# Designing a minibinder for a Helicobacter glycosyltransferase

Target, a Helicobacter glycosyltransferase or possibly one domain of it: MQEIIPIVVAFDNNYCIPAGVSLYSMLANAKRERERERVKLFYKIHCLVENLSAENVAKLEETIAPFSAFSSIEFLDITDKELEPRHNYRKLDPLIASEIKKLYLKLNAFSQKRFSKMIMCRFFFASLFPQYDKMIMFDVDTLFVGDISESFFIPLGTHYFGAVREKDLIAINRNSAIK

Starting minibinder, 76 residues: MTKKQKKKFNKIKKFILTNKLYLTKPDGTIEEATKSEVKKVLKEIKEGIENGGISKVVVPAGKSPDDPKFYTFYIK

Folding the sequences together gives this model.
């Protein structure tokens, strides 16, 4: 039996190095099965990107290649620009990309400078990935030192909550990041 | 590292050295990290801060491997 753990991250060409470090650390520390349930875990990584170069796509694919037995990575460009055919780099649905652009342009200049595209993209995740009931999101400049998988199986009433396990507050991205 | 980053790294190092770190082993089990594994983790954190553009670190620690707590440390 296999369980899919969808991972969604958003970044541009300038964040490729942090994205590589973050995704590598996540996979290197991830559980590959839930032994009690006899379930194998497969991490499907969806990168929502803006103008990511072919060189950086290749570097990211190479970075996570050691984990290919239990992971996959794909790149979805969120711009409304015309897209030349490229290996493993495709355009997001034009209607959704247009809606993301419209929402971003409605922000004043101050808000545009203070909010990452990751924040804006989270409003469209249900539309982007209707096949998933739940997903894990995190900022691409996050280093993981332990297993992320248990955060996926925590019951969530909404995916907008962070989890606090004890008195100590664990600062987690509020969309579905690790507690 | 900047002076601020070094201070934040030293806080993470002290936390890891005074708490039990729980790691996923190659066979998929979660066990307490060995001294050698702790050194490797600290080196990876340092490199992530210096060269990897990392702004936060998530560390699993706690009383037992069955329910480790996740501690988030901000570098910036």

The site centers on a target strand, Thr142 to Val145, flanked by acidic loop residues Asp139, Asp141 and Asp147, with helical residues Val21 and Asn29 nearby. The binder's strand 3 pairs with this stretch through backbone hydrogen bonds, while helix 2 and strand 1 supply hydrophobic side chains.

All structures and binding changes here are computed predictions, not observations. Each candidate adds mutations to the baseline, the best design so far, and is compared with it. Mutations always refer to the binder.

## Helix 2 and the adjoining loop

What happens with Gly52Ala and Tyr74Asp?

Prediction: The modelled interface improves, and this candidate becomes the baseline. Loop residue Gly52 only grazes the target's Ile17, Pro18 and Val21, whereas alanine rests against Val21, plausibly adding hydrophobic contact with its methyl group. On strand 4, Tyr74 has no consistent partner, and its replacement brings a negative charge near the target's Asp168, which would ordinarily be unfavorable. The binder's Val57 also loses its packing with Leu143. Ala52 seems the likelier contributor, but neither mutation is tested alone.

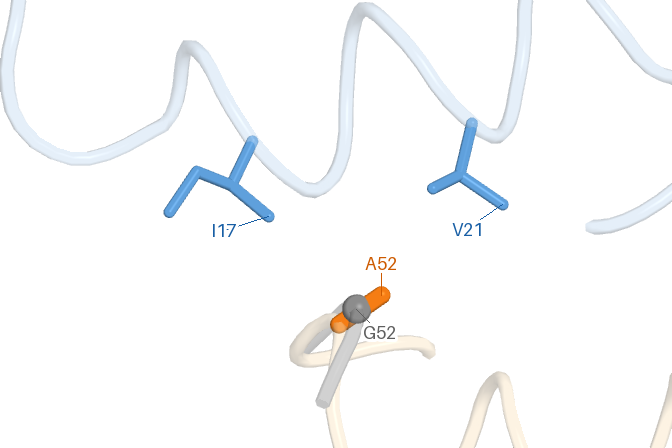
Gly52Ala beside the target's Ile17 and Val21, with the old side chain gray, the new one orange and target residues blue. Here and below, any dashes link polar atoms that lie close in one sampled model; only those that persist from model to model count as bonds in the text.

How do Gly48Ala and Pro60Lys affect the complex?

Prediction: The pair is predicted to stabilize it, and both are carried forward. In helix 2, Ala48 reaches the target's Leu143, where glycine makes no lasting contact. On strand 3, Pro60 lies against the target's Val145 and Gly146 but has no backbone NH to donate. Lysine has one, and it forms a backbone hydrogen bond with Val145, as well as bonding to the backbone of Asp147. The binder's Leu21 also picks up packing with Val145. Longer strand pairing and fuller packing may both help.

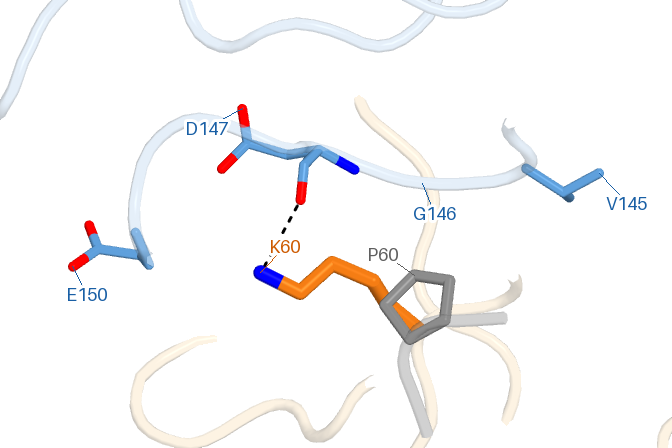
Pro60Lys with the target's Val145, Gly146, Asp147 and Glu150.

What follows from Ala52Gly together with Gly53Val?

Prediction: These mutations are predicted to impair binding, so the baseline stays. Val53 settles against the target's Ile17 and Pro18, improving on glycine's glancing contacts, but position 52 gives up Val21. The binder's Ile45 and Ala48 also lose Leu143. The new loop contact apparently cannot make up for the packing lost.

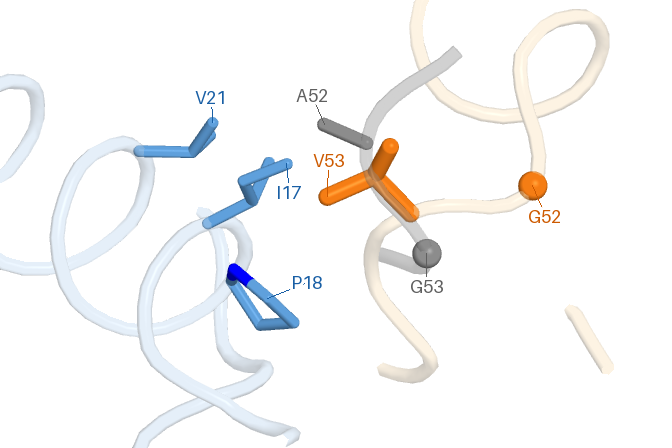
Gly53Val and Ala52Gly near the target's Ile17, Pro18 and Val21.

## Strand 3 and its neighbors

What is the effect of Thr29His, Val58Asp and Lys60Tyr?

Prediction: The modelled interface deteriorates sharply, and the candidate is dropped. No reliable binding arrangement emerges, so only the old contacts offer clues. Thr29, on strand 2, merely brushes the target's Glu35, but Val58 sits against Thr142 and Phe144 in the middle of the strand pairing. Aspartate would put a charge into that largely nonpolar setting, and tyrosine might disturb the contacts of Lys60 with the target's Asp147.

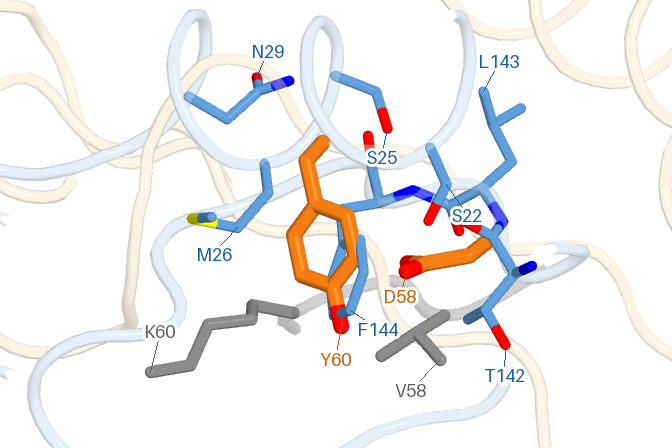
Val58Asp and Lys60Tyr, overlaid on the baseline pose, with target residues including Thr142, Leu143 and Phe144.

How does the binder fare with Ser55Lys, Val58Ile and Phe70Leu?

Prediction: Binding is predicted to improve, making this the new baseline. In the loop, Lys55 keeps the backbone hydrogen bond to the target's Asp141 and trades serine's additional hydrogen bond for packing. A positive charge may suit this acidic neighborhood. Ile58, branched and strand-friendly like valine, preserves the same contacts. On strand 4, Leu70 retains the target's Ile148 but gives up phenylalanine's contacts with Asp147 and Leu169. These contacts do not clearly explain the gain.

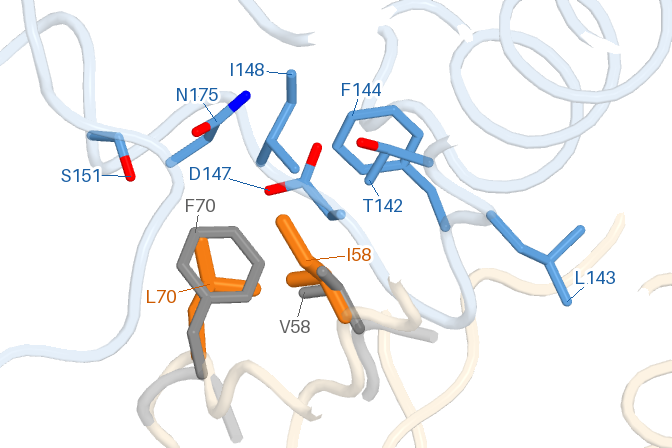
Val58Ile and Phe70Leu with target residues including Thr142, Phe144, Asp147 and Ile148.

What do Ala48Thr, Lys56Ile and Ile58Met do?

Prediction: They are predicted to destabilize the complex severely and are not kept. The binder's position becomes uncertain. In the baseline, Lys56 on strand 3 forms a salt bridge with the target's Asp139, lies against Thr142, and pairs its backbone with Asp141 and Leu143. Isoleucine cannot supply the charge. Threonine may also crowd the target's Leu143, and flexible methionine may fit Phe144 less well than Ile58 does.

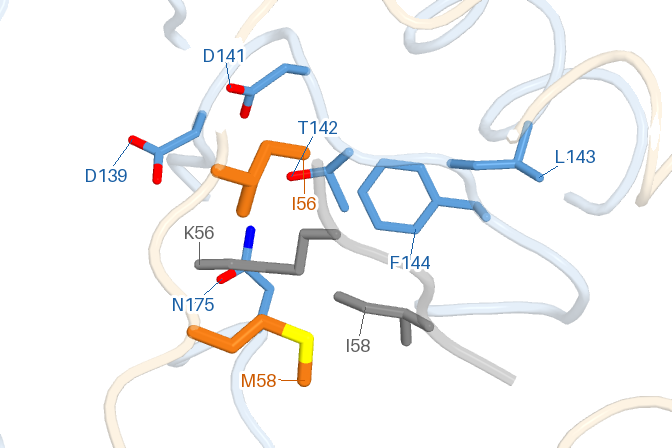
Lys56Ile and Ile58Met, overlaid on the baseline pose, with target residues including Asp139, Thr142 and Phe144.

Where do Leu21Arg, Leu23Val and Val57Ile lead?

Prediction: Modelled binding is greatly impaired, and the baseline stands. The model cannot place this binder with confidence. Leu23 and Val57 make only marginal target contacts, and their replacements are conservative. Leu21, on strand 1, leans on the target's Val145, so a charged arginine against that nonpolar side chain is a plausible culprit.

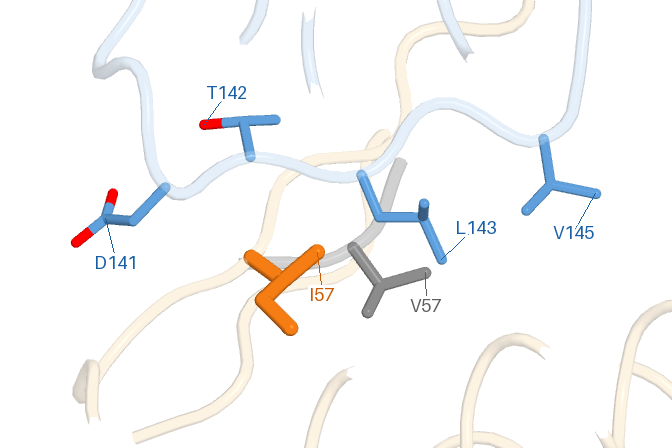
Val57Ile, overlaid on the baseline pose, with the target's Asp141, Thr142, Leu143 and Val145.

## The surface facing Leu143 and Val145

What comes of Glu44Arg, Ile45His and Val59Ala?

Prediction: The complex is predicted to be much less stable, so the mutations are discarded. In helix 2, position 44 loses its faint contact with the target's Leu143. His45 still meets Leu143 and Val145 as isoleucine does, but with a more polar ring. On strand 3, Ala59 scarcely reaches Val145, which valine packs against. The binder shifts, with its Ile30 gaining the target's Lys31 and its Leu70 losing Ile148. Poorer hydrophobic coverage probably contributes.

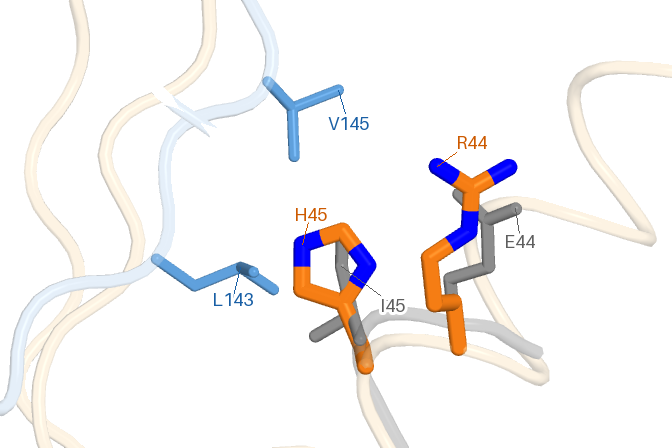
Ile45His and Glu44Arg with the target's Leu143 and Val145.

How does the interface respond to Tyr22Asp, Lys56Ser and Val57Ile?

Prediction: The modelled interface deteriorates markedly, and the candidate is set aside. Ser56 loses the salt bridge to the target's Asp139 along with the backbone pairing, and only skims Lys167. Asp22, on strand 1, lacks even tyrosine's light contact with Val145 and Gly146, while position 57 remains marginal. As the binder moves, its Ile45, Val59 and Leu70 lose Leu143, Val145 and Ile148, respectively. This suggests that Lys56 helps hold the strand in place.

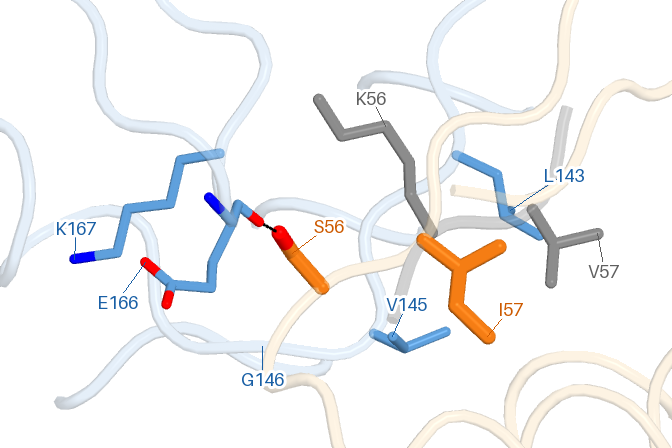
Lys56Ser and Val57Ile, with the old binder overlaid on the new pose, near target residues including Leu143, Val145 and Lys167.

What results from Leu21Lys, Thr24Val and Ile45Thr?

Prediction: A large destabilization is predicted, and none is retained. There is no dependable model of the bound state. In the baseline, Leu21 and Ile45 both cover the target's Val145, a job that charged lysine and small, polar threonine probably do poorly. On strand 1, Thr24 hydrogen-bonds to the backbone of the target's Asn29, and valine has a similar shape but no hydroxyl.

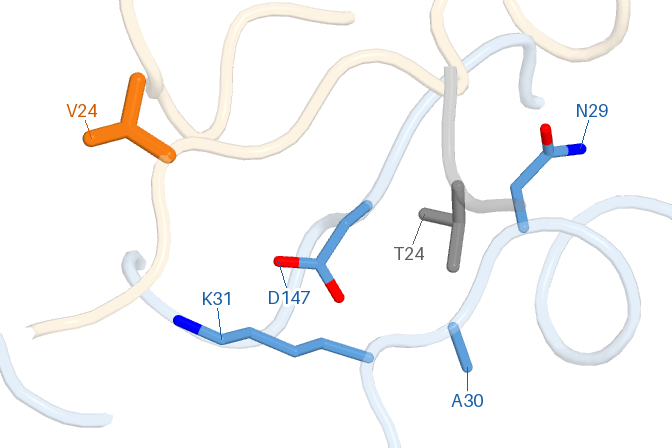
Thr24Val, overlaid on the baseline pose, with the target's Asn29, Ala30, Lys31 and Asp147.

## Strands 1 and 2 and the nearby helix

What about Leu23Met with Thr29Asn?

Prediction: Binding is predicted to suffer greatly, leaving the baseline unchanged. Leu23 only grazes the target's Asn29 and Val145, and Thr29 its Glu35. Neither replacement holds a contact. The binder nevertheless repositions: its Ala52 and Ile54 leave the target's Val21, and Ile54 also leaves Leu143. The mutated residues' own contacts do not explain so large an effect.

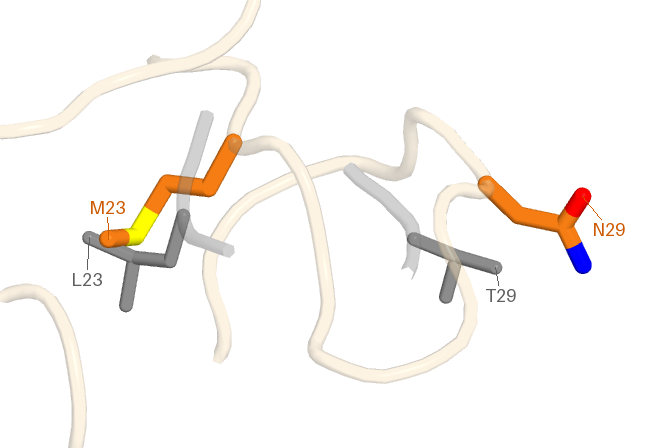
Leu23Met and Thr29Asn, with the old binder overlaid on the new pose and no target residue close enough to draw.

How do Gly28Leu and Val41His play out?

Prediction: The modelled complex is strongly destabilized, and both are rejected. No trustworthy placement is found. Val41, in helix 2, normally presses on the target's Val145, where histidine would be larger and more polar. Gly28, on strand 2, hardly meets the target's Lys31, though leucine could strain a backbone shape that suits glycine.

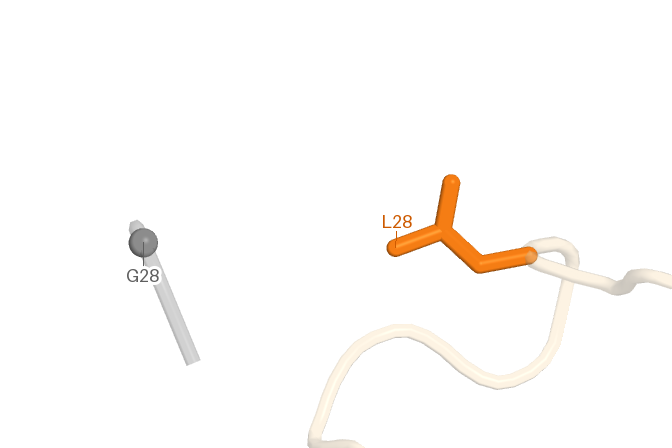
Gly28Leu, overlaid on the baseline pose, with no target residue close enough to draw.

## Along the paired strands

What changes with Lys56Tyr, Lys60Arg and Tyr71Trp?

Prediction: The modelled interface deteriorates heavily, so the baseline holds. How this candidate would dock is unclear. In the current baseline, Lys60 forms a salt bridge with the target's Asp147, which arginine could in principle keep. Tyr71, on strand 4, only brushes the target's Ala177. Suspicion therefore falls mainly on Tyr56, which adds bulk and removes the charge facing Asp139.

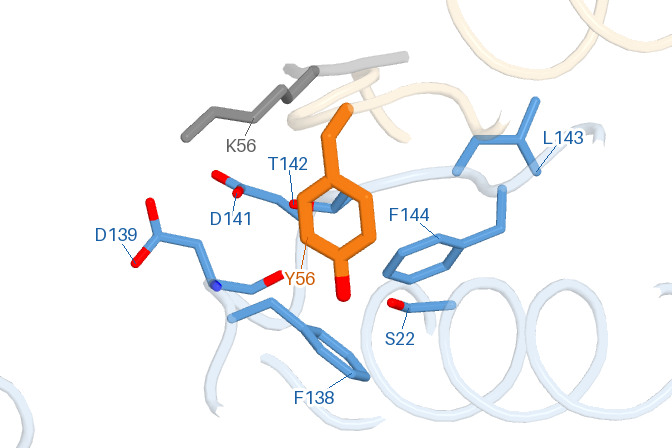
Lys56Tyr, overlaid on the baseline pose, with target residues including Phe138, Asp139 and Thr142.

What is the outcome of Ile30Leu and Lys56Leu?

Prediction: The pair is predicted to impair binding severely and is not adopted. Again, no convincing arrangement emerges. Ile30, on strand 2, rests on the target's Asp147, and leucine is a modest change in shape. Leu56 offers a hydrocarbon chain but no charge for the target's Asp139. Four different replacements of Lys56 now accompany large losses, which points to the salt bridge, although each comes with other mutations.

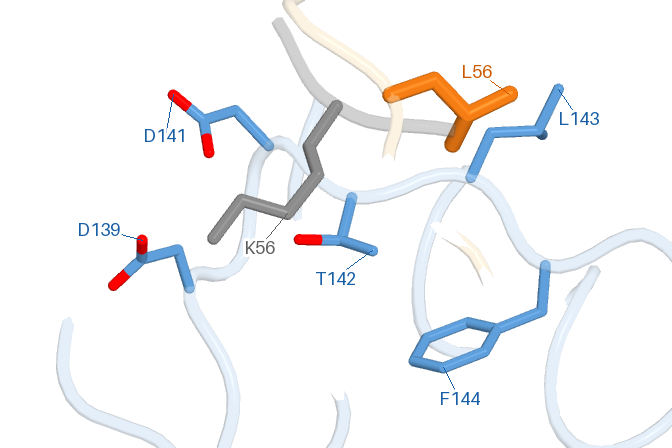
Lys56Leu, overlaid on the baseline pose, with target residues including Asp139, Asp141 and Thr142.

What happens with Ala52Ser and Ile58Val?

Prediction: Modelled binding is essentially unchanged, and the baseline is kept. Ser52 still reaches the target's Val21. Val58 preserves its backbone pairing and contact with Phe144, though it loses Thr142. Elsewhere, the binder's Ile30 gains the target's Lys31, and Lys60 loses its backbone bond to Val145. Both mutated positions appear to tolerate a similarly sized side chain.

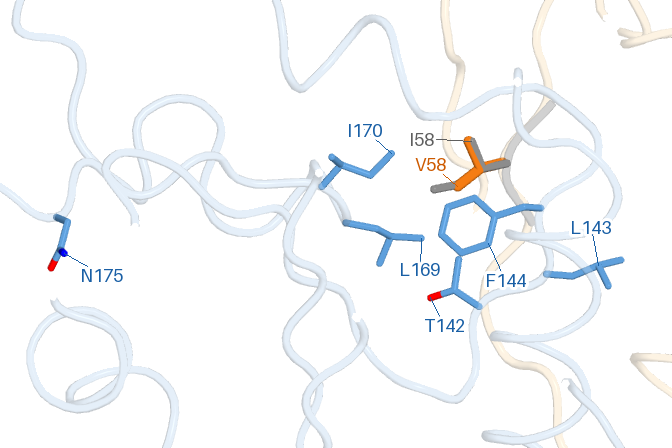
Ile58Val with target residues including Thr142, Leu143 and Phe144.

## The whole interface

The best design overall carries Gly48Ala, Gly52Ala, Ser55Lys, Val58Ile, Pro60Lys, Phe70Leu and Tyr74Asp. It is predicted to bind far better than the starting minibinder, and its interface is modelled with confidence.

Final sequence: MTKKQKKKFNKIKKFILTNKLYLTKPDGTIEEATKSEVKKVLKEIKEAIENAGIKKVIVKAGKSPDDPKLYTFDIK

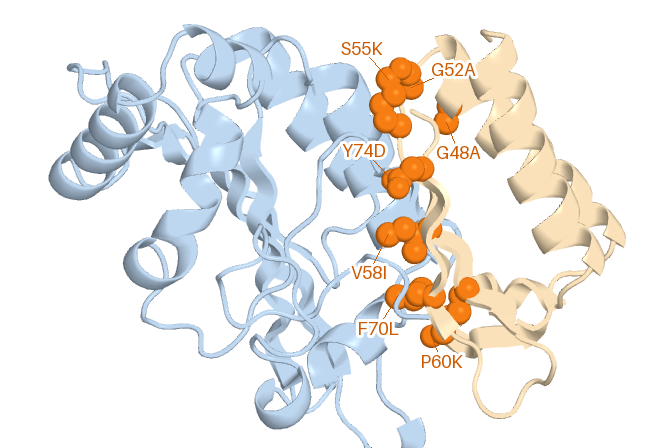
The final complex, with the target pale blue, the binder pale orange and side chains that differ from the start as orange spheres.

Because mutations always come in groups, individual preferences remain inferences. The predictions favor a binder strand paired along the target's Asp141 to Val145, with Lys56 facing Asp139, isoleucine or valine at 58 against Phe144, and Lys60 offering a backbone NH to Val145 and a charge to Asp147.

They also favor nonpolar cover for the target's Leu143 and Val145, supplied by the binder's Leu21, Val41, Ile45, Ala48, Ile54 and Val59. At the edges, the preferred design has a small side chain at 52 against the target's Val21, Thr24 bonded to the backbone of Asn29, and Leu70 against Ile148.

The predictions argue against removing the charge at binder position 56, placing aspartate at 58, or putting charged or polar side chains at 21, 41 and 45. Even residues with little target contact, such as the binder's Leu23 and Thr29, call for caution, since changing them together displaces the modelled binder.